Scientist: The target is the FKBP-type PPIase domain of Finegoldia magna trigger factor: NDTVSINFKGFVDDKAFDGGEAEDYELVLGSHTFIPGFEEQIVGHNAGDEFDVNVKFPEDYHEDSLKGKDAKFECKINSIKEKVLP

The starting antibody Fv is: VH: QVQLQQSGPGLVKPSQTLSLTCGISGDSVSRRYMAWNWLRQSPSRGLEWLGRTYYSDEWHNDYAVSMKSRITINPDTSRNQFSLQLNSVTPEDTAVYYCARSPSDLFFPQSVNFDVWGRGTLVTVSS VL: QSVLTQPPSASGTPGQRVTISCSGSSSNIRSNRVNWYQQVPGKPPKLLIYYSKSRASGVSDRFSGSKSGTSASLAISGLQSEDEADYYCEAFDQSLDSHVFGGGTKLTVL

Predicted complex (target, then binder):
């Protein structure tokens, strides 16, 4: 249950979408808060790695412009911490 | 269309537990990618987020760090509502309490927008 | 003192443009999106701007938001008497594990 500091920028149809980016976001692996497929693609990467994550937004997603769309997130891991969850 | 109806007592004695309920119409407390929040507002502290509950394969809770030792938020799917319990209250807990809906996913970090609010419930903590 | 800093008051005359600033830090505004709320006395807050610059449904295009570095700004063009209200900025703070709000700006339309 590591905590990663991650930068990401999301693209749908090769265009960045509003709300799809963050810097220095603290992500707890195993937290159940991710869209399916995102967390799994981060596992195995190290601090400093830059990589793409490809996911599909669920058909029942809350944002109409993203429902069912394939997305690519350009990601960078800034740091990894081992943390005891509350 | 989505409406939040708050209920609960407006007066609580110090050291007791504050309990409020928020009923949901036009949506479901277990709706995927939505979270159900409690906030409060007072002249001395302004607006404060207290915590949330949401369903994603199982129930999850997130609580403000300052509140973790005293707060419990519970969903009730059979009544389509969610509750706030705040233990060991003091006069500093006097505030207008709001329930509010927000998205509950990571592509919009946990600092998501509160798009539907209840009307608010003034709770006074006094002997 | 609020984690996010807003001026306590702002004013303008009808038709003018007013901006309301919101200053934060690397643990909140820099890393996370900023939301803005309007609150008329006696009512709950109402979402105006989310994701720093997107307008909520039914919100006039006279309202706009922006973010740069650790600061955010709400602009109201074509100021109208019904814009008189309190305005709050909000963002998630990673060091506090909490949503944090500004202290509010009371906008007066002269």
């Amino acid at each position: 249950n590591d905590t990663v500091s991650i930068n990401f920028k999301g693209f749908v149809d090769d265009k960045a979408f509003d709300g799809g980016e963050a810097e220095d976001y603290e992500l707890v692996l195993g937290s159940h808060t991710f869209i399916p497929g995102f967390e799994e693609q981060i596992v195995g990467h190290n601090a400093g790695d830059e990589f793409d994550v490809n996911v599909k937004f669920p058909e029942d997603y809350h944002e109409d412009s993203l429902k069912g769309k394939d997305a690519k997130f350009e990601c960078k891991i800034n740091s990894i911490k081992e943390k005891v969850l509350p | 269309q989505v409406q939040l109806q708050q209920s609960g007592p407006g007066l609580v004695k110090p050291s007791q537990t504050l309990s409020l309920t928020c009923g949901i119409s036009g949506d479901s407390v277990s709706r995927r990618y939505m979270a159900w929040n409690w906030l409060r507002q007072s002249p001395s502290r302004g607006l404060e987020w207290l915590g949330r509950t949401y369903y994603s394969d199982e129930w999850h809770n997130d609580y403000a760090v300052s509140m973790k030792s005293r707060i419990t938020i519970n969903p009730d799917t059979s009544r389509n509502q969610f509750s706030l319990q705040l233990n060991s209250v003091t006069p500093e807990d006097t505030a207008v309490y709001y329930c509010a809906r927000s998205p509950s996913d990571l592509f919009f970090p946990q600092s998501v927008n509160f798009d539907v609010w209840g009307r608010g419930t003034l709770v006074t903590v006094s002997s | 003192q609020s984690v996010l800093t807003q001026p306590p008051s702002a004013s303008g005359t009808p038709g003018q443009r007013v901006t309301i600033s919101c200053s934060g830090s690397s643990s909140n505004i820099r890393s996370n999106r900023v939301n803005w709320y309007q609150q008329v006395p006696g009512k709950p807050p109402k979402l105006l701007i989310y994701y720093s610059k997107s307008r909520a449904s039914g919100v006039s295009d006279r309202f706009s938001g922006s973010k740069s570095g650790t600061s955010a700004s709400l602009a109201i063009s074509g100021l109208q008497s019904e814009d008189e209200a309190d305005y709050y900025c909000e963002a998630f703070d990673q060091s506090l594990d909490s949503h944090v709000f500004g202290g509010g700006t009371k906008l007066t339309v002269l």

Colleague: All structures and outcomes here are computed predictions, with nothing measured in a lab.

Scientist: Numbering each chain sequentially, with H: and L: for the antibody's heavy and light chains and no prefix for the target, what does L:Y51I do?

Colleague: L:Tyr51 rests against Gly19. Predicted binding is about the same with isoleucine, so the starting design remains the baseline. The smaller side chain still meets Gly19, suggesting this contact needs no ring, although the L:Lys53 salt bridge to Asp18 disappears.

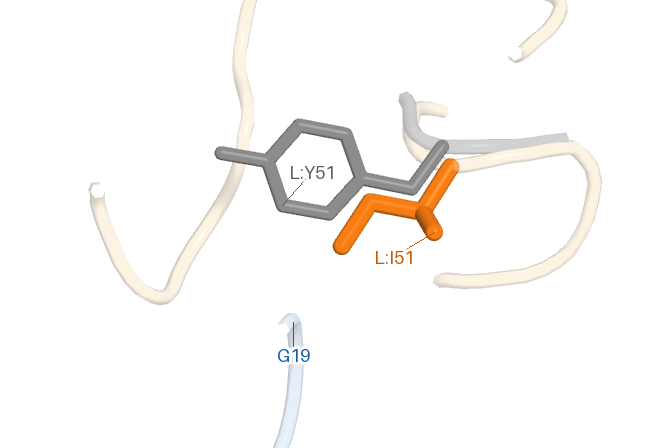
L:Y51I beside Gly19, with the old binder overlaid on the new pose, the old side chain gray, the new orange and the target blue. Dashes in these pictures mark polar contacts in a single prediction; the text counts only contacts that most of the models share.

Scientist: What about L:Y51L + L:K53R?

Colleague: The tyrosine touches Gly19 and the lysine pairs with Asp18. Predicted affinity is essentially unchanged, and the baseline stays. Leucine contacts Asp18 and Gly19, and arginine keeps the salt bridge, while L:Arg33 lets go of Gly19. Gains and losses may cancel.

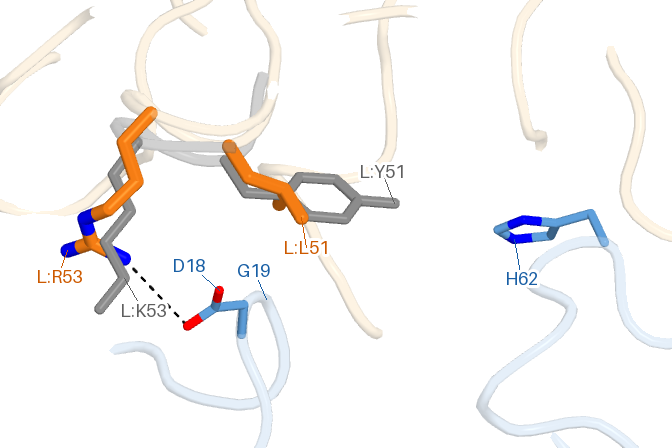
L:Y51L + L:K53R with Asp18, Gly19 and His62.

Scientist: How does H:S104L + L:R33E fare?

Colleague: H:Ser104, in CDR-H3, only grazes Thr33, while L:Arg33 lies against Gly19 and hydrogen-bonds to its backbone. Predicted binding is stronger, and this candidate becomes the baseline. Leucine meets Phe34 and its backbone bonds to His62, whereas glutamate just brushes Glu21. The pose shifts, pairing H:Arg32 with Asp60 and bringing H:Leu106 onto Tyr61 and L:Tyr51 onto Asp18. Covering hydrophobic surface may help, but neither change can be credited alone.

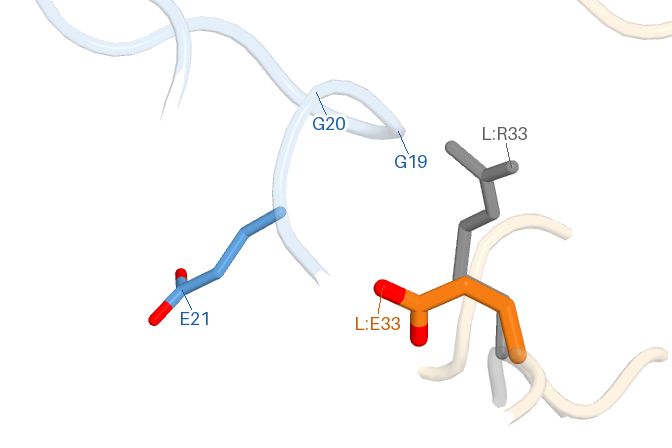
L:R33E near Gly19, Gly20 and Glu21.

Scientist: And H:S56V, in CDR-H2?

Colleague: The serine now hardly reaches Phe34. Valine leaves predicted affinity about level and is not kept. It finds no lasting contact, though H:Phe108 picks up Phe8 and Glu21. The position seems peripheral in this pose.

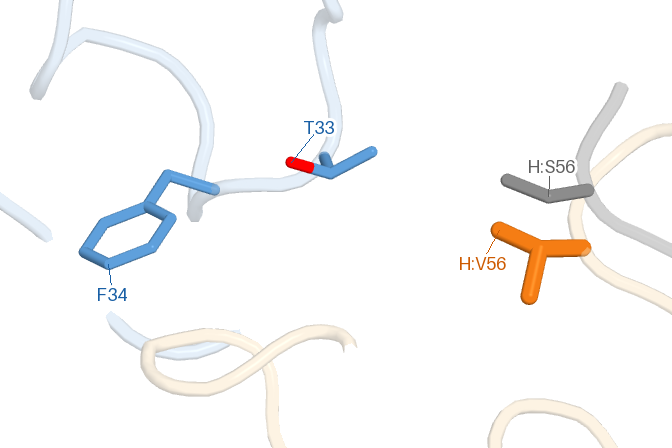
H:S56V near Thr33 and Phe34.

Scientist: What happens with H:Y33H + L:Q94H?

Colleague: H:Tyr33, in CDR-H1, nestles against Phe34, Pro58, Asp60 and Tyr61, while L:Gln94 skims Asp24, Tyr25 and Glu26. Predicted binding is far weaker, so the baseline stands. The complex is too uncertain to read contacts from. Losing the tyrosine's broad packing is a plausible cause, but this candidate cannot separate the changes.

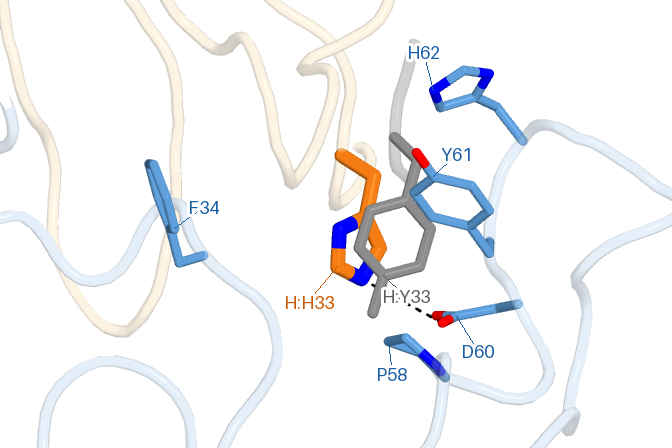
H:Y33H with Phe34, Pro58, Asp60 and Tyr61.

Scientist: What does H:P109R do in CDR-H3?

Colleague: The proline sits against Phe34. Predicted affinity increases, and arginine joins the baseline. It hydrogen-bonds to the Glu26 backbone, something proline has no donor for. Nearby, H:Asp105 bonds to Tyr25, H:Phe107 reaches Leu27, and H:Leu106 trades Tyr61 for Phe73, so the benefit may also involve the loop resettling.

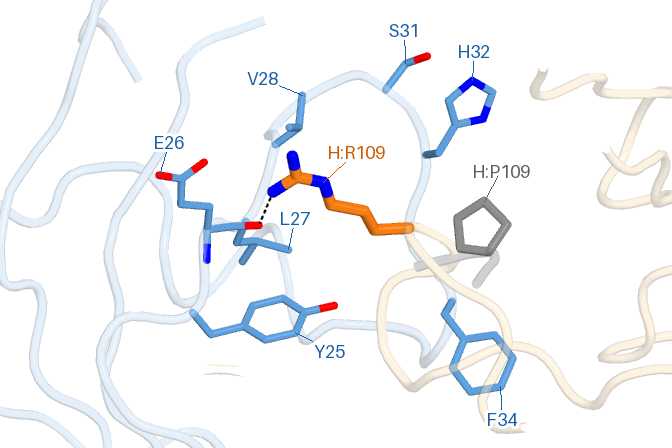
H:P109R with Tyr25, Glu26, Leu27 and Phe34.

Scientist: And H:P103N, in the same loop?

Colleague: This proline leans on His62. With asparagine, predicted binding is weaker, so proline stays. The His62 contact persists, leaving the result unexplained by contacts; perhaps proline's rigidity supports the loop here.

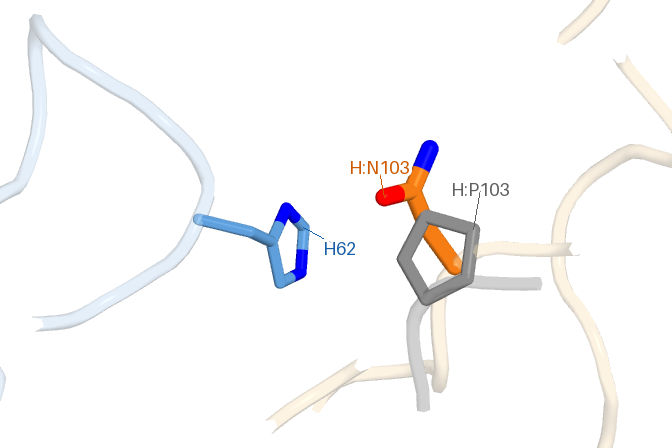
H:P103N beside His62.

Scientist: How about L:Q94A, in CDR-L3?

Colleague: In the current baseline, the glutamine lies along Glu26 and hydrogen-bonds to its backbone. Predicted affinity decreases, and the change is dropped. Alanine makes no stable contact, and L:Ser31 loses its bond to the Glu23 backbone. Glutamine's reach and amide probably help secure this stretch of the target.

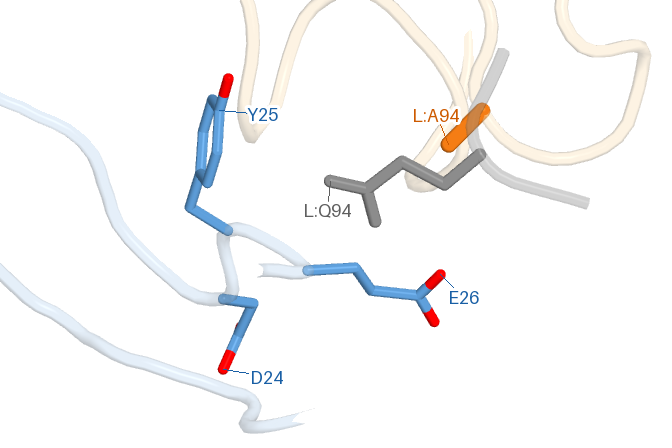
L:Q94A with Asp24, Tyr25 and Glu26.

Scientist: What comes of H:L106F?

Colleague: The leucine contacts Phe57 and Phe73. Stronger predicted binding makes this candidate the baseline. Phenylalanine keeps Phe73 and exchanges Phe57 for Phe8, Gly20 and Ile35. Its larger, flat ring likely fills this aromatic, hydrophobic pocket more completely.

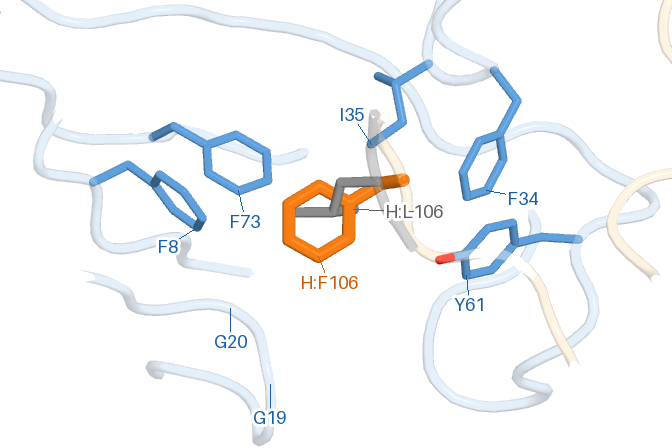
H:L106F among Phe8, Gly20, Ile35 and Phe73.

Scientist: And H:Q110A?

Colleague: H:Gln110 hydrogen-bonds to Tyr25. Predicted affinity increases, so alanine is carried forward. It scarcely touches Tyr25, and H:His60 loses contact with His32. The contacts do not explain the gain, though a small side chain might give the loop room to settle.

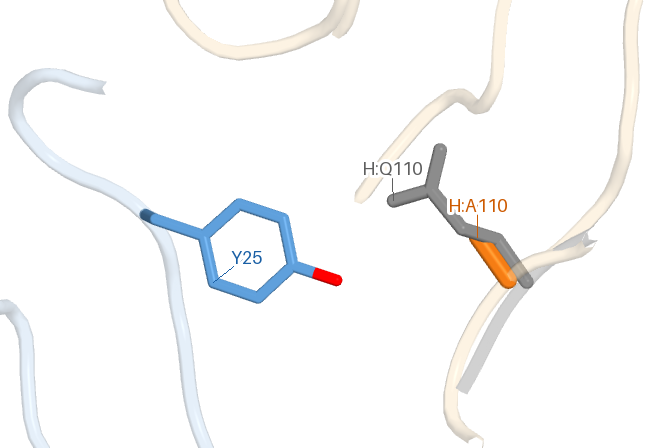
H:Q110A beside Tyr25.

Scientist: What about L:S31M, in CDR-L1?

Colleague: The serine hydrogen-bonds to the backbone of Glu23 and Asp24. Here predicted binding is much weaker, and serine stays. Methionine touches Glu26 instead, while H:Asp105 loses Tyr25, H:Phe107 loses Leu27 and H:His60 loses Thr33. Replacing a compact hydroxyl with a long nonpolar chain seems to unsettle the wider interface.

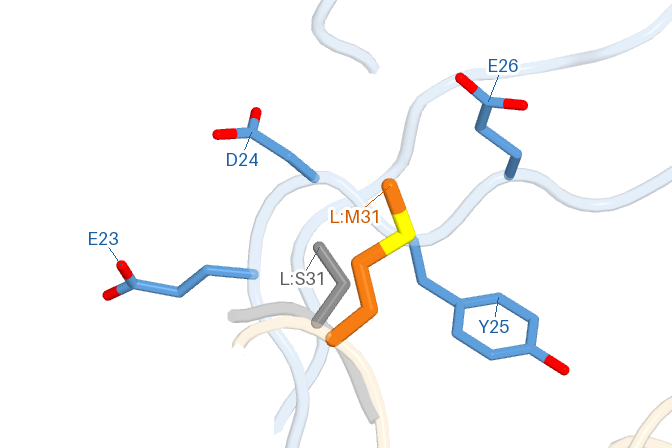
L:S31M with Glu23, Asp24 and Glu26.

Scientist: How does H:F106W + L:Y51Q compare?

Colleague: H:Phe106 sits among Phe8, Gly20, Ile35 and Phe73, bonding backbone to backbone with Ile35; L:Tyr51 covers Asp18 and Gly19. The pair decreases predicted affinity, and neither is kept. Tryptophan swaps Gly20 for Phe38 and retains the backbone bond. Glutamine holds only Gly19, while L:Lys53 pairs with Asp18. The indole may be too bulky, or the tyrosine's packing may be missed; the effects are entangled.

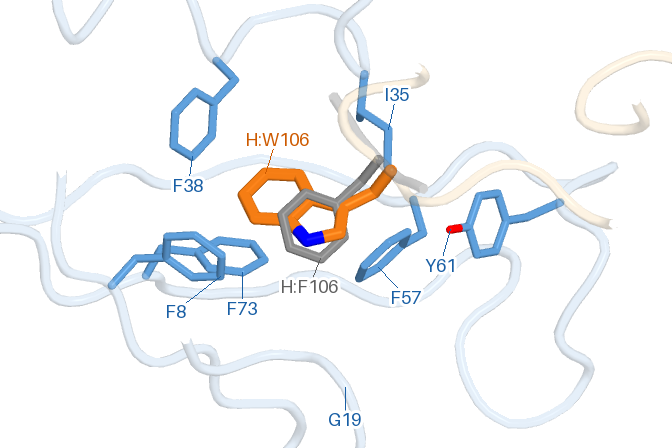
H:F106W among Phe8, Ile35, Phe38 and Phe73.

Scientist: What does H:Y33P do?

Colleague: The tyrosine lies across Pro58, Asp60 and Tyr61. Predicted affinity decreases sharply, leaving the baseline in place. No reliable binding arrangement emerges. Proline removes the aromatic surface and constrains the backbone, and either could be responsible.

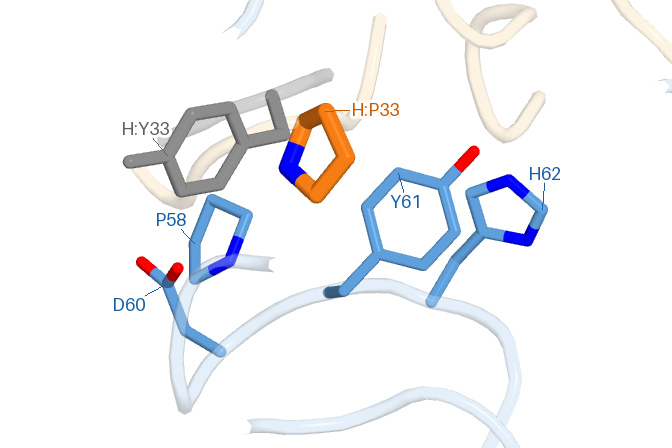
H:Y33P with Pro58, Asp60 and Tyr61.

Scientist: And H:D105E + H:F106Y?

Colleague: The aspartate hydrogen-bonds to Tyr25, and the phenylalanine occupies the pocket around Phe8, Ile35 and Phe73. Predicted binding is far weaker, so both original residues stay. Glutamate loses the Tyr25 bond and merely brushes Gly19 and Phe34. Tyrosine remains in the pocket, adding bonds to the Gly19 and Phe34 backbones. L:Lys53 gains Asp18, but H:His60 loses Thr33 and H:Phe107 loses Phe34. The longer acid may fit poorly, or burying a hydroxyl may be costly; neither is isolated.

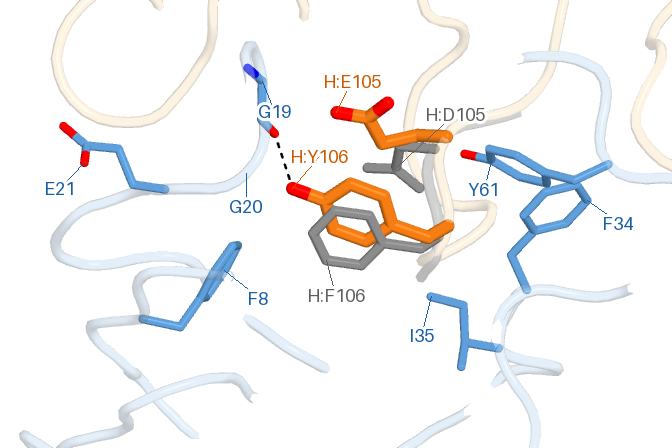
H:D105E + H:F106Y with Phe8, Gly19, Phe34 and Ile35.

Scientist: What happens with L:S31Y?

Colleague: L:Ser31 holds the Glu23 and Asp24 backbone through hydrogen bonds. Tyrosine brings a large decrease in predicted affinity and is set aside. It only grazes those residues. H:Asp105 loses its Tyr25 bond, and the H:Phe106 backbone switches from Ile35 to Tyr61. As with methionine, the side chain is probably too large to reproduce serine's close bonding, even with a hydroxyl.

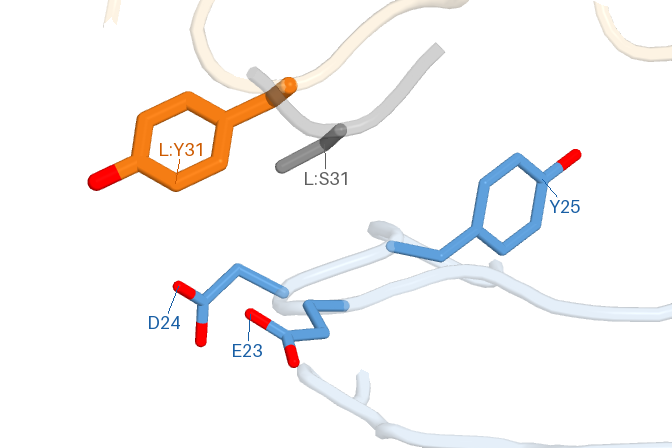
L:S31Y with Glu23, Asp24 and Tyr25.

Scientist: Which design is best overall?

Colleague: The one carrying H:S104L + H:L106F + H:P109R + H:Q110A + L:R33E. Its predicted binding is far stronger than the starting design's, with a confidently modelled interface. Its sequence is: VH: QVQLQQSGPGLVKPSQTLSLTCGISGDSVSRRYMAWNWLRQSPSRGLEWLGRTYYSDEWHNDYAVSMKSRITINPDTSRNQFSLQLNSVTPEDTAVYYCARSPLDFFFRASVNFDVWGRGTLVTVSS VL: QSVLTQPPSASGTPGQRVTISCSGSSSNIRSNEVNWYQQVPGKPPKLLIYYSKSRASGVSDRFSGSKSGTSASLAISGLQSEDEADYYCEAFDQSLDSHVFGGGTKLTVL

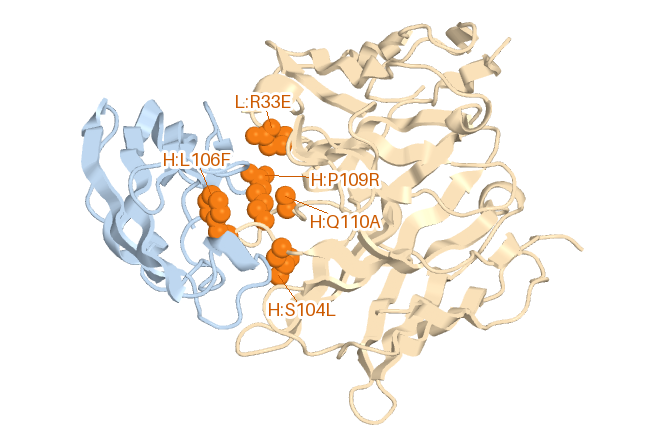
The final complex, with the target pale blue, the binder pale orange and the changed side chains as orange spheres.

Scientist: So what does this target want from a binder?

Colleague: The predictions favor a CDR-H3 that fills the hydrophobic pocket with aromatic rings: H:Phe106 against Phe8, Ile35 and Phe73, and H:Phe107 against Phe8, Tyr25, Leu27, Phe34 and Phe38. Beside it, they favor H:Tyr33 and H:Pro103 against the loop from Pro58 to His62.

Along Glu23 to Glu26, they favor backbone hydrogen bonds from side chains of suitable reach: short L:Ser31, and longer L:Gln94 and H:Arg109. H:Asp105 bonds to Tyr25, while H:Arg32 and L:Arg30 pair with Asp60 and Asp24. Small H:Ala110 is preferred to glutamine, and H:Leu104 with L:Glu33 is supported only as a pair.

They argue against bulk at L:Ser31, trimming L:Gln94, or replacing H:Tyr33 or H:Pro103. Tryptophan or tyrosine in place of H:Phe106, and glutamate in place of H:Asp105, also warrant caution, though each appears only alongside another change.